The starting design is a 74-residue minibinder that lies along an exposed strand of its target, a nucleotidyltransferase family protein from Chitinophagaceae.

Target sequence: MKIKEVLNNLEGDFLDFIRLCNHYEVKYLVIGGYAVGIHGYPRTTKDMDVCIELSEENAEKVETVVKEFGFGSLRLSKDDFLKENYITQLGYEPLRIDILNDLDGVPFSQAWGNKRVVKMLDVPVNFIGYNELLAVKAKAGRPQDLADIHKLKQRNKH

Starting design: MPRLPYLLVSIRFPRRRRRGPESADDDVEQEMEVTAATERGRTLTLRLRATRKEARALALFAARLLAEEEERER

The predicted pose of the binder on its target:
């Protein structure tokens, strides 16, 4: 199976999750590897990383999305998505969704205001903006994050 | 290849701040909440100290065990 075919399958499954988020008006930003791809260079990723706004209203919507997507038997509730600084990983590779509620290094409200919306297979998708992506990666500072910063800056010259 | 259903598992853990060696994030033992379930609603939740790698392996094992037990009860 070629990489392009794998990405098309993953996009379909992940877009179904995003479609539900849009339907319920969840405030979310796609980050991580898919965001790096949108802003400069595609690379293989095994999961979709999604940061959600940390609020009661948004957490209720996320609970509904997770249930309707098919994870209801896992018994996740809004309180699980309100627990600050926790990561919730749903499913298993290659169909894993990681939900975070903190961008570390950038306030969510700023990133939300600077989001980049990209239409993928008729679905509008909210991605973290370029500058905010760089800021998050600079704060994290791991070798992959620094490599991503370098390549993103190369691709976005002129 | 036909679309496969998502495995009904979740793993929840505190986000590790960038302190200490980056290569050790997946190797650090921390409190993990691992849940596996079946489509018929059978569920198992384990709370343990484990690495992220160990928690993922446990989630897969638990999901398979629950599915096998559910099949035997048919």
């Amino acid at each position: 199976m070629k990489i392009k075919e794998v990405l098309n399958n993953l996009e379909g499954d992940f877009l179904d999750f995003i479609r539900l988020c849009n339907h319920y008006e969840v405030k979310y930003l796609v980050i991580g590897g898919y965001a790096v791809g949108i802003h400069g260079y595609p690379r293989t990723t095994k999961d979709m990383d999604v940061c959600i706004e940390l609020s009661e209203e948004n957490a209720e919507k996320v609970e509904t999305v997770v249930k309707e997507f098919g994870f209801g038997s896992l018994r996740l509730s809004k309180d699980d998505f309100l627990k600050e600084n926790y990561i919730t990983q749903l499913g298993y590779e290659p169909l894993r969704i990681d939900i975070l509620n903190d961008l570390d290094g950038v306030p969510f409200s700023q990133a939300w205001g600077n989001k980049r919306v990209v239409k993928m297979l008729d679905v509008p998708v909210n991605f973290i903006g370029y500058n905010e992506l760089l800021a998050v990666k600079a704060k994290a500072g791991r070798p992959q994050d620094l490599a991503d910063i370098h390549k993103l800056k190369q691709r976005n010259k002129h | 290849m036909p679309r496969l259903p998502y495995l009904l598992v979740s793993i929840r853990f505190p986000r590790r701040r960038r302190r200490g060696p980056e290569s050790a994030d997946d190797d650090v033992e921390q409190e993990m909440e691992v849940t596996a379930a079946t489509e018929r609603g059978r569920t198992l939740t384990l709370r343990l100290r484990a690495t992220r790698k160990e928690a993922r392996a446990l989630a897969l094992f638990a999901a398979r065990l629950l599915a096998e037990e559910e099949e035997r009860e048919r």

All structures and binding effects described here are inferred by computation, and none has been measured.

The binder's first strand and the following loop pair backbone to backbone with the target: binder V9, I11, F13 and R15 meet target G91, Q89, I87 and N85, respectively. On one side, the binder's N-terminal loop rests against target F69, F71 and L95, and its second and third strands reach target S73, L74 and R75. On the other, binder R15 and R17 form salt bridges with target D102. Every mutation below is in the binder. Each candidate is built on and compared with the reference, the best design so far, initially this one.

Y6D+V9I is computed to leave binding about level with the reference. Binder Y6 lies among target F69, F71, L95 and I97, and aspartate gives up that hydrophobic patch. Binder L4 moves against target F69 and F71, perhaps compensating. Isoleucine at position 9 keeps the backbone hydrogen bond to target G91 and also reaches Y92. Neither mutation is kept.

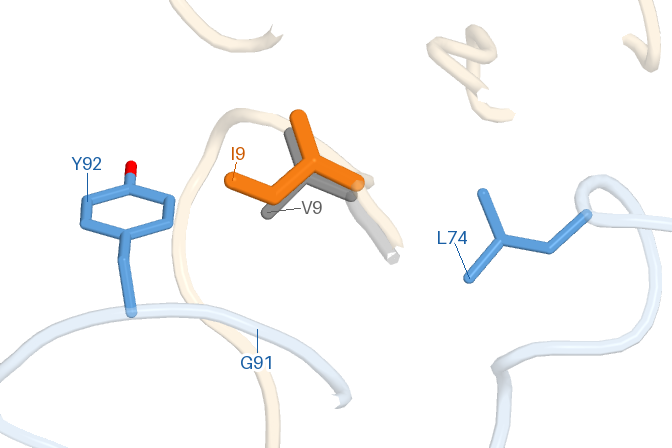
V9I near target L74, G91 and Y92, with the old side chain in gray, the new one in orange and target residues in blue. Here and below, any dashes link polar atoms that lie close in one sampled model; the text goes by what most predictions agree on, which may be fewer bonds.

Y6D+R18E is predicted to bind about as strongly as the reference. The aspartate has no stable partner, while glutamate at binder loop position 18 makes a backbone hydrogen bond to target R142, which the arginine only grazes. The reference stands. Losing Y6 twice without a net penalty suggests that it matters less than its many neighbours imply.

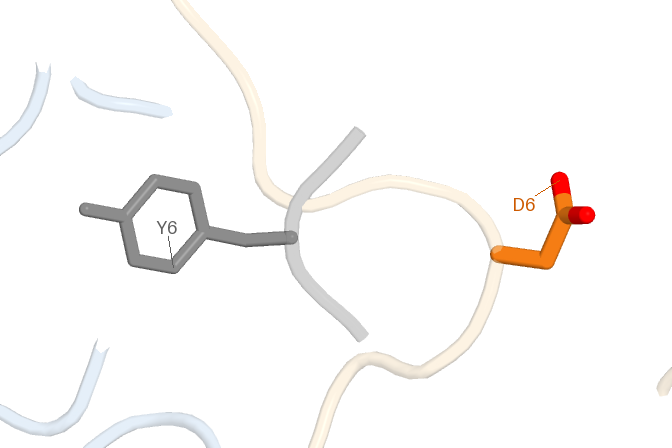
Y6D, with the old binder laid onto the new pose and no target residue near enough to draw.

V9I+R56H is affinity-neutral in the prediction. Position 9 keeps its hold on target G91. In the binder's second helix, histidine stays against target Y92 and replaces an arginine's like-charge approach to target R96 with hydrogen bonds to Q89 and R96. That looks favorable, but binder L7 loses target Y92 and binder R15 loses target L100, possibly cancelling the benefit. The reference is unchanged.

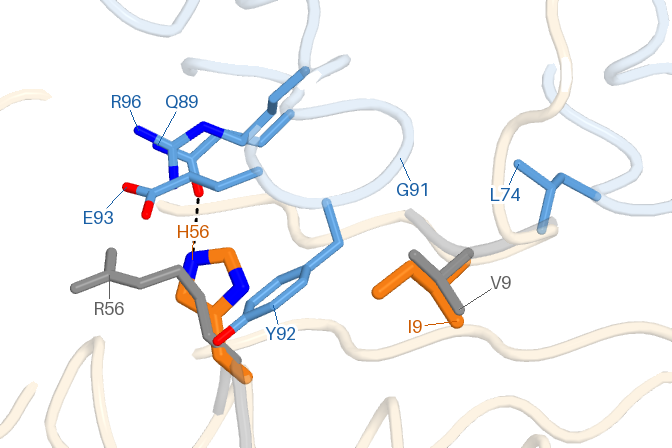
V9I and R56H with target Q89, G91, Y92 and R96.

For T43Y+T45R, the computed effect on binding is positive. Both positions lie in the binder's third strand. T43 touches only target R75, whereas tyrosine spans L74 and R75. T45 has no steady partner, whereas arginine reaches the backbone of target L74 with a hydrogen bond. Binder A37 also settles against L74. Longer side chains plausibly cover this target loop better, though the credit cannot be divided between them. This candidate becomes the reference.

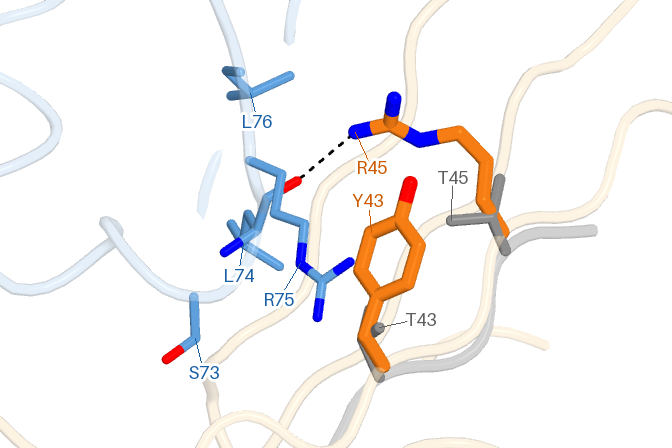
T43Y and T45R beside target S73, L74, R75 and L76.

S10Q+P21Q is expected to bind far more weakly than the reference. Binder S10, in the pairing strand, only brushes the target, while glutamine presses against target L74, L76 and L90. Binder A37 and Y43 both lose L74, so the larger side chain may be crowding its neighbours, as well as putting a polar amide among leucines. Position 21 stays marginal, near target R142. The pair is discarded.

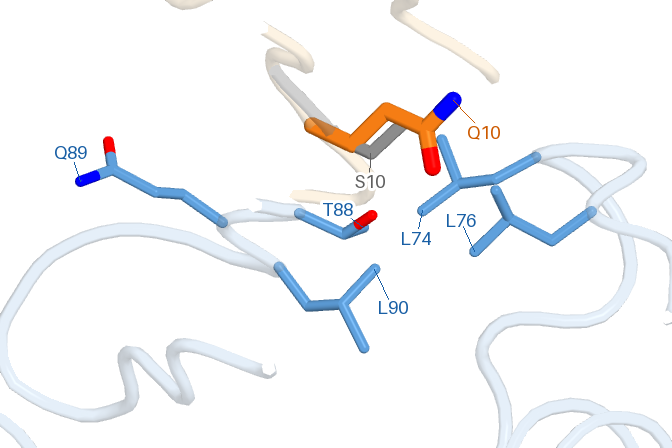
S10Q among target L74, L76, T88, Q89 and L90.

R3D+F13V sharply reduces predicted affinity and is dropped. In this reference, binder R3 only skims target G12, D13 and D16, and aspartate finds no partner in that acidic area. Valine at strand position 13 keeps the backbone bond to target I87 but loses the phenyl ring's contact with I87 and Q89. Next door, binder R12 loses target Y86 and T88. A loosened strand is a reasonable explanation, although R3D may contribute.

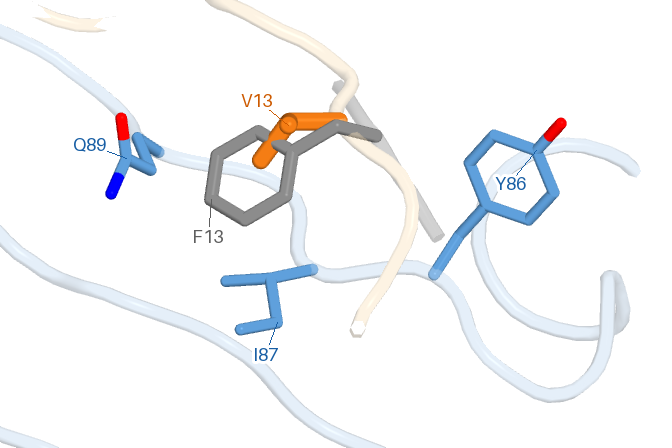
F13V opposite target Y86, I87 and Q89.

V9M+E39P comes out flat for computed binding. Methionine retains the backbone bond to target G91 and extends to Y92. Binder E39, in a loop, hardly reaches target S73, so proline has little to lose there. The reference stays.

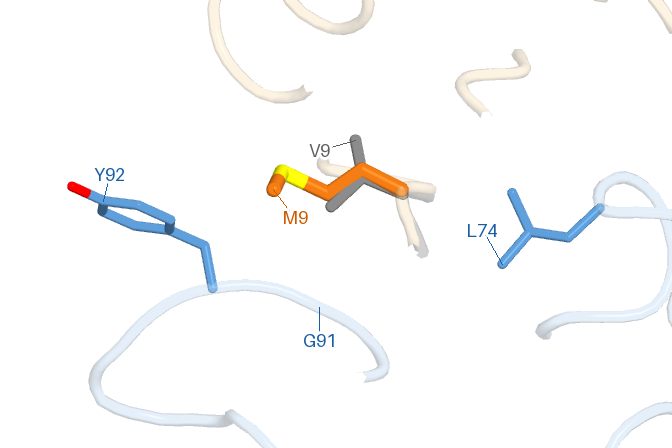
V9M with target L74, G91 and Y92.

R3G+L7V is predicted to bind more weakly than the reference. Glycine removes the faint contacts of binder R3. At loop position 7, leucine leans on the ring of target Y92, but the shorter valine meets target E93, a poorer match for a hydrophobic group. Binder Y43 also slips off target L74. Any of these changes could matter, and neither mutation is retained.

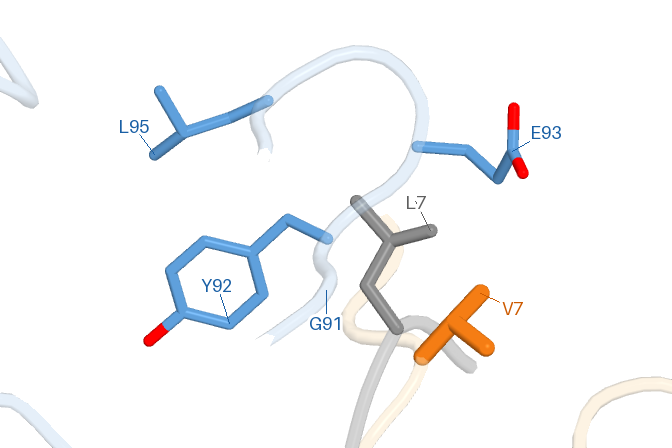
L7V near target G91, Y92, E93 and L95.

V9E+T35I is neutral for modelled affinity. Even glutamate preserves position 9's pairing with target G91, adding a hydrogen bond to the backbone of Y92. In the binder's second strand, isoleucine touches target L74 as threonine does. The hydrogen bond to L74's backbone passes from binder R45 to Y43. The reference is unchanged.

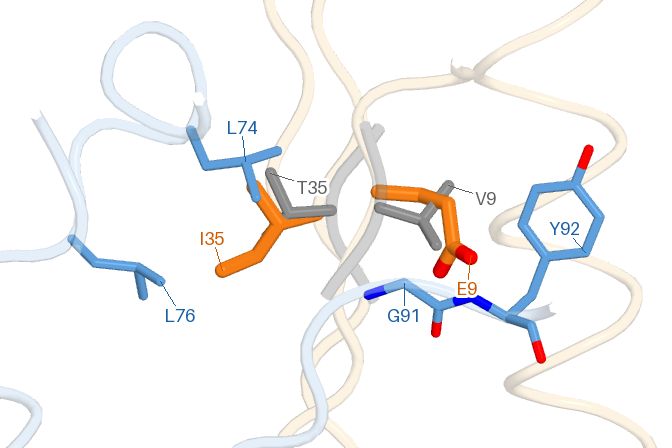
V9E and T35I with target L74, L76, G91 and Y92.

The computed effect of A36W+A37V on binding is strongly negative. Both sit in the binder's second strand. Tryptophan makes no lasting target contact where alanine grazes L74, and valine meets target S73 and L74 much as alanine does. Contacts shift along the first strand and its preceding loop, with binder L7 losing target Y92 and binder R12 losing target Y86. The added bulk may disturb the binder's sheet, but the local contacts do not explain so large a drop. Both alanines stay.

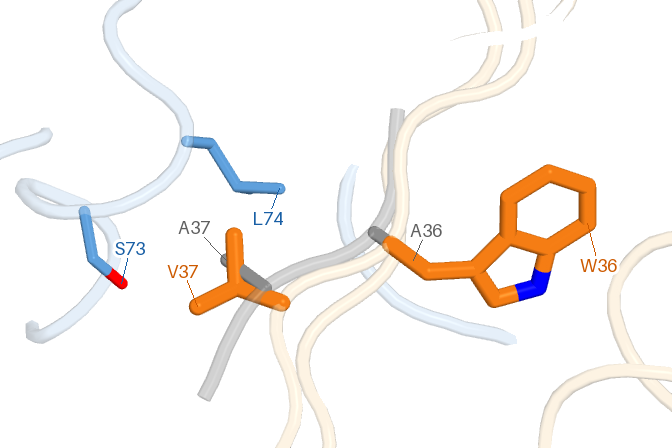
A36W and A37V beside target S73 and L74.

R15A+T35I is predicted to bind more strongly than the reference. Alanine keeps the backbone bond to target N85 and the contact with I87, but gives up L100 and the salt bridge to D102. Isoleucine again rests on target L74. Elsewhere, binder P2 gains target L95, binder L4 gains target L10, and binder S10 hydrogen-bonds to the backbone of target Q89. The lost contacts cannot explain a gain, but the binder may seat better overall. T35I brings no net benefit alongside V9E, which hints at a role for R15A without isolating it. Both mutations enter the new reference.

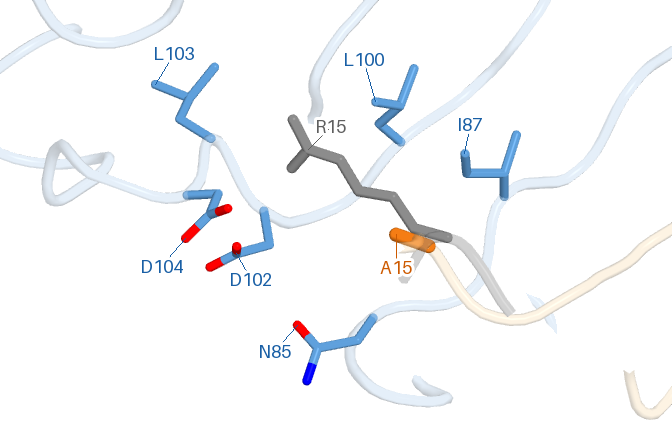
R15A with target N85, I87, L100, D102 and D104.

R3D+Y43R lowers predicted affinity. In the current reference, binder R3 is well engaged, forming salt bridges with target D13 and D16. Aspartate loses these, and binder L4 also leaves the target's helix. Arginine at position 43 hydrogen-bonds to the backbone of target L74 but gives up the ring's contact with that leucine and brings positive charge close to target R75. Both mutations put like charges together, a plausible cause, and both are rejected.

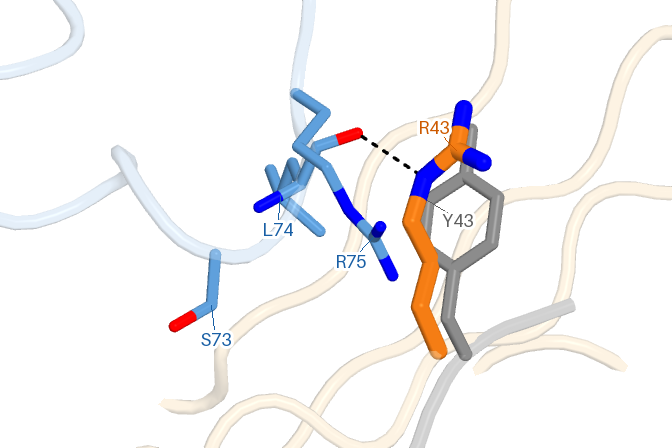
Y43R beside target S73, L74 and R75.

For I11L+R12Y, computed binding falls steeply. Binder I11 pairs with target Q89, while R12 forms a salt bridge with target D80, hydrogen-bonds to T88 and lies against Y86. Leucine and tyrosine barely reach the target, and the backbone bond to Q89 disappears. Tyrosine cannot replace the charge, and leucine favors strands less than isoleucine does, so either could undermine the centre of the interface. The reference stands.

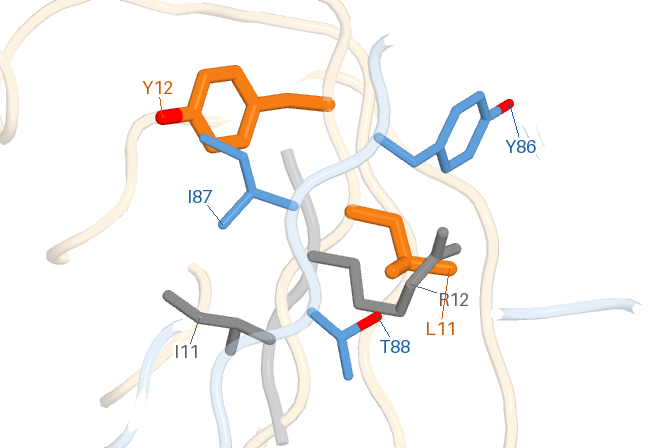
I11L and R12Y near target Y86, I87 and T88, with the old binder laid onto the new pose.

L8W+E22R is expected to bind less well than the reference. Binder L8 nestles against target F71, whereas the bulkier tryptophan lies against S73 instead. In the binder's first helix, arginine replaces a glutamate beside target R142, setting positive against positive. Some N-terminal contacts also go. Poor fit and repulsion may both contribute, and the pair is set aside.

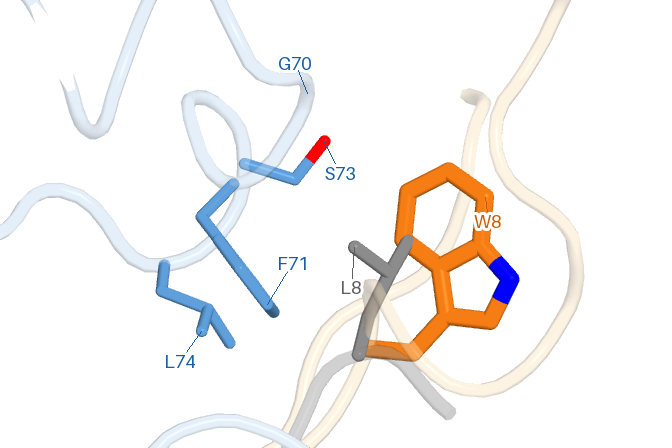
L8W near target G70, F71, S73 and L74.

V9L+Y43Q leaves predicted affinity about the same. Leucine maintains the pairing with target G91. Glutamine still covers target L74 and R75 and adds a hydrogen bond to L74's backbone. Position 43 therefore seems not to require a ring, since a long, neutral side chain also serves. The reference is retained.

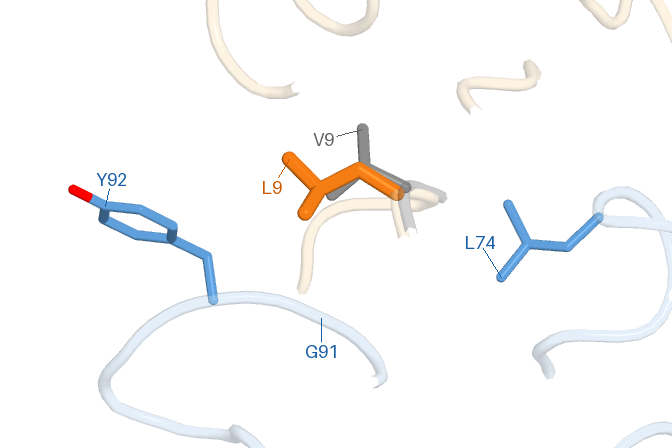
V9L with target L74, G91 and Y92.

L4P+S10M is negative for computed binding. Binder L4 touches target N9 and L10 and makes a backbone hydrogen bond to D13. Proline, which has no backbone NH, loses all of this, and binder P2 and R3 lose contacts too. Methionine reaches target L76, T88 and L90 but forfeits serine's hydrogen bond to the backbone of Q89. Together with the glutamine result, this suggests that position 10 prefers a small residue, though neither replacement is tested alone. These mutations are not kept.

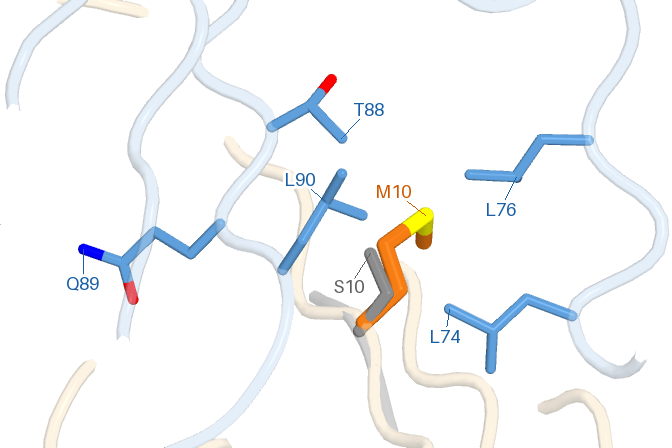
S10M among target L74, L76, T88, Q89 and L90.

The best design overall carries R15A+T35I+Y43 and R45 in place of the original threonines, that is, R15A+T35I+T43Y+T45R. It is predicted to bind far better than the starting design, with a confidently modelled interface in which binder R45 forms a salt bridge with target D80.

Final design: MPRLPYLLVSIRFPARRRRGPESADDDVEQEMEVIAATERGRYLRLRLRATRKEARALALFAARLLAEEEERER

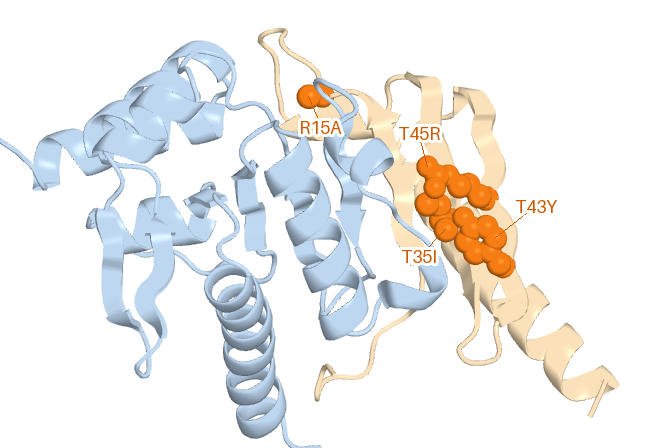
The whole final complex, with the target in pale blue, the binder in pale orange and side chains that differ from the start as orange spheres.

The predictions favor a binder that pairs its backbone with the target from N85 to G91. Along that strand, they favor small S10, branched I11, R12 reaching target D80, and aromatic F13 over target I87 and Q89. Position 9 accepts varied side chains, and alanine suffices at 15. Around the target's L74 and R75, they favor a hydrophobic residue at binder position 35, a long neutral one at 43 and arginine at 45. In the binder's N-terminal loop, they favor R3 facing target D13 and D16, with leucines at 4, 7 and 8 against target L10, Y92 and F71, respectively.

Because the mutations come in pairs, these preferences remain inferences. The predictions argue against added bulk at binder positions 8, 10, 36 and 37, proline at 4, negative charge facing target D13 and D16, and positive charge beside target R75 or R142.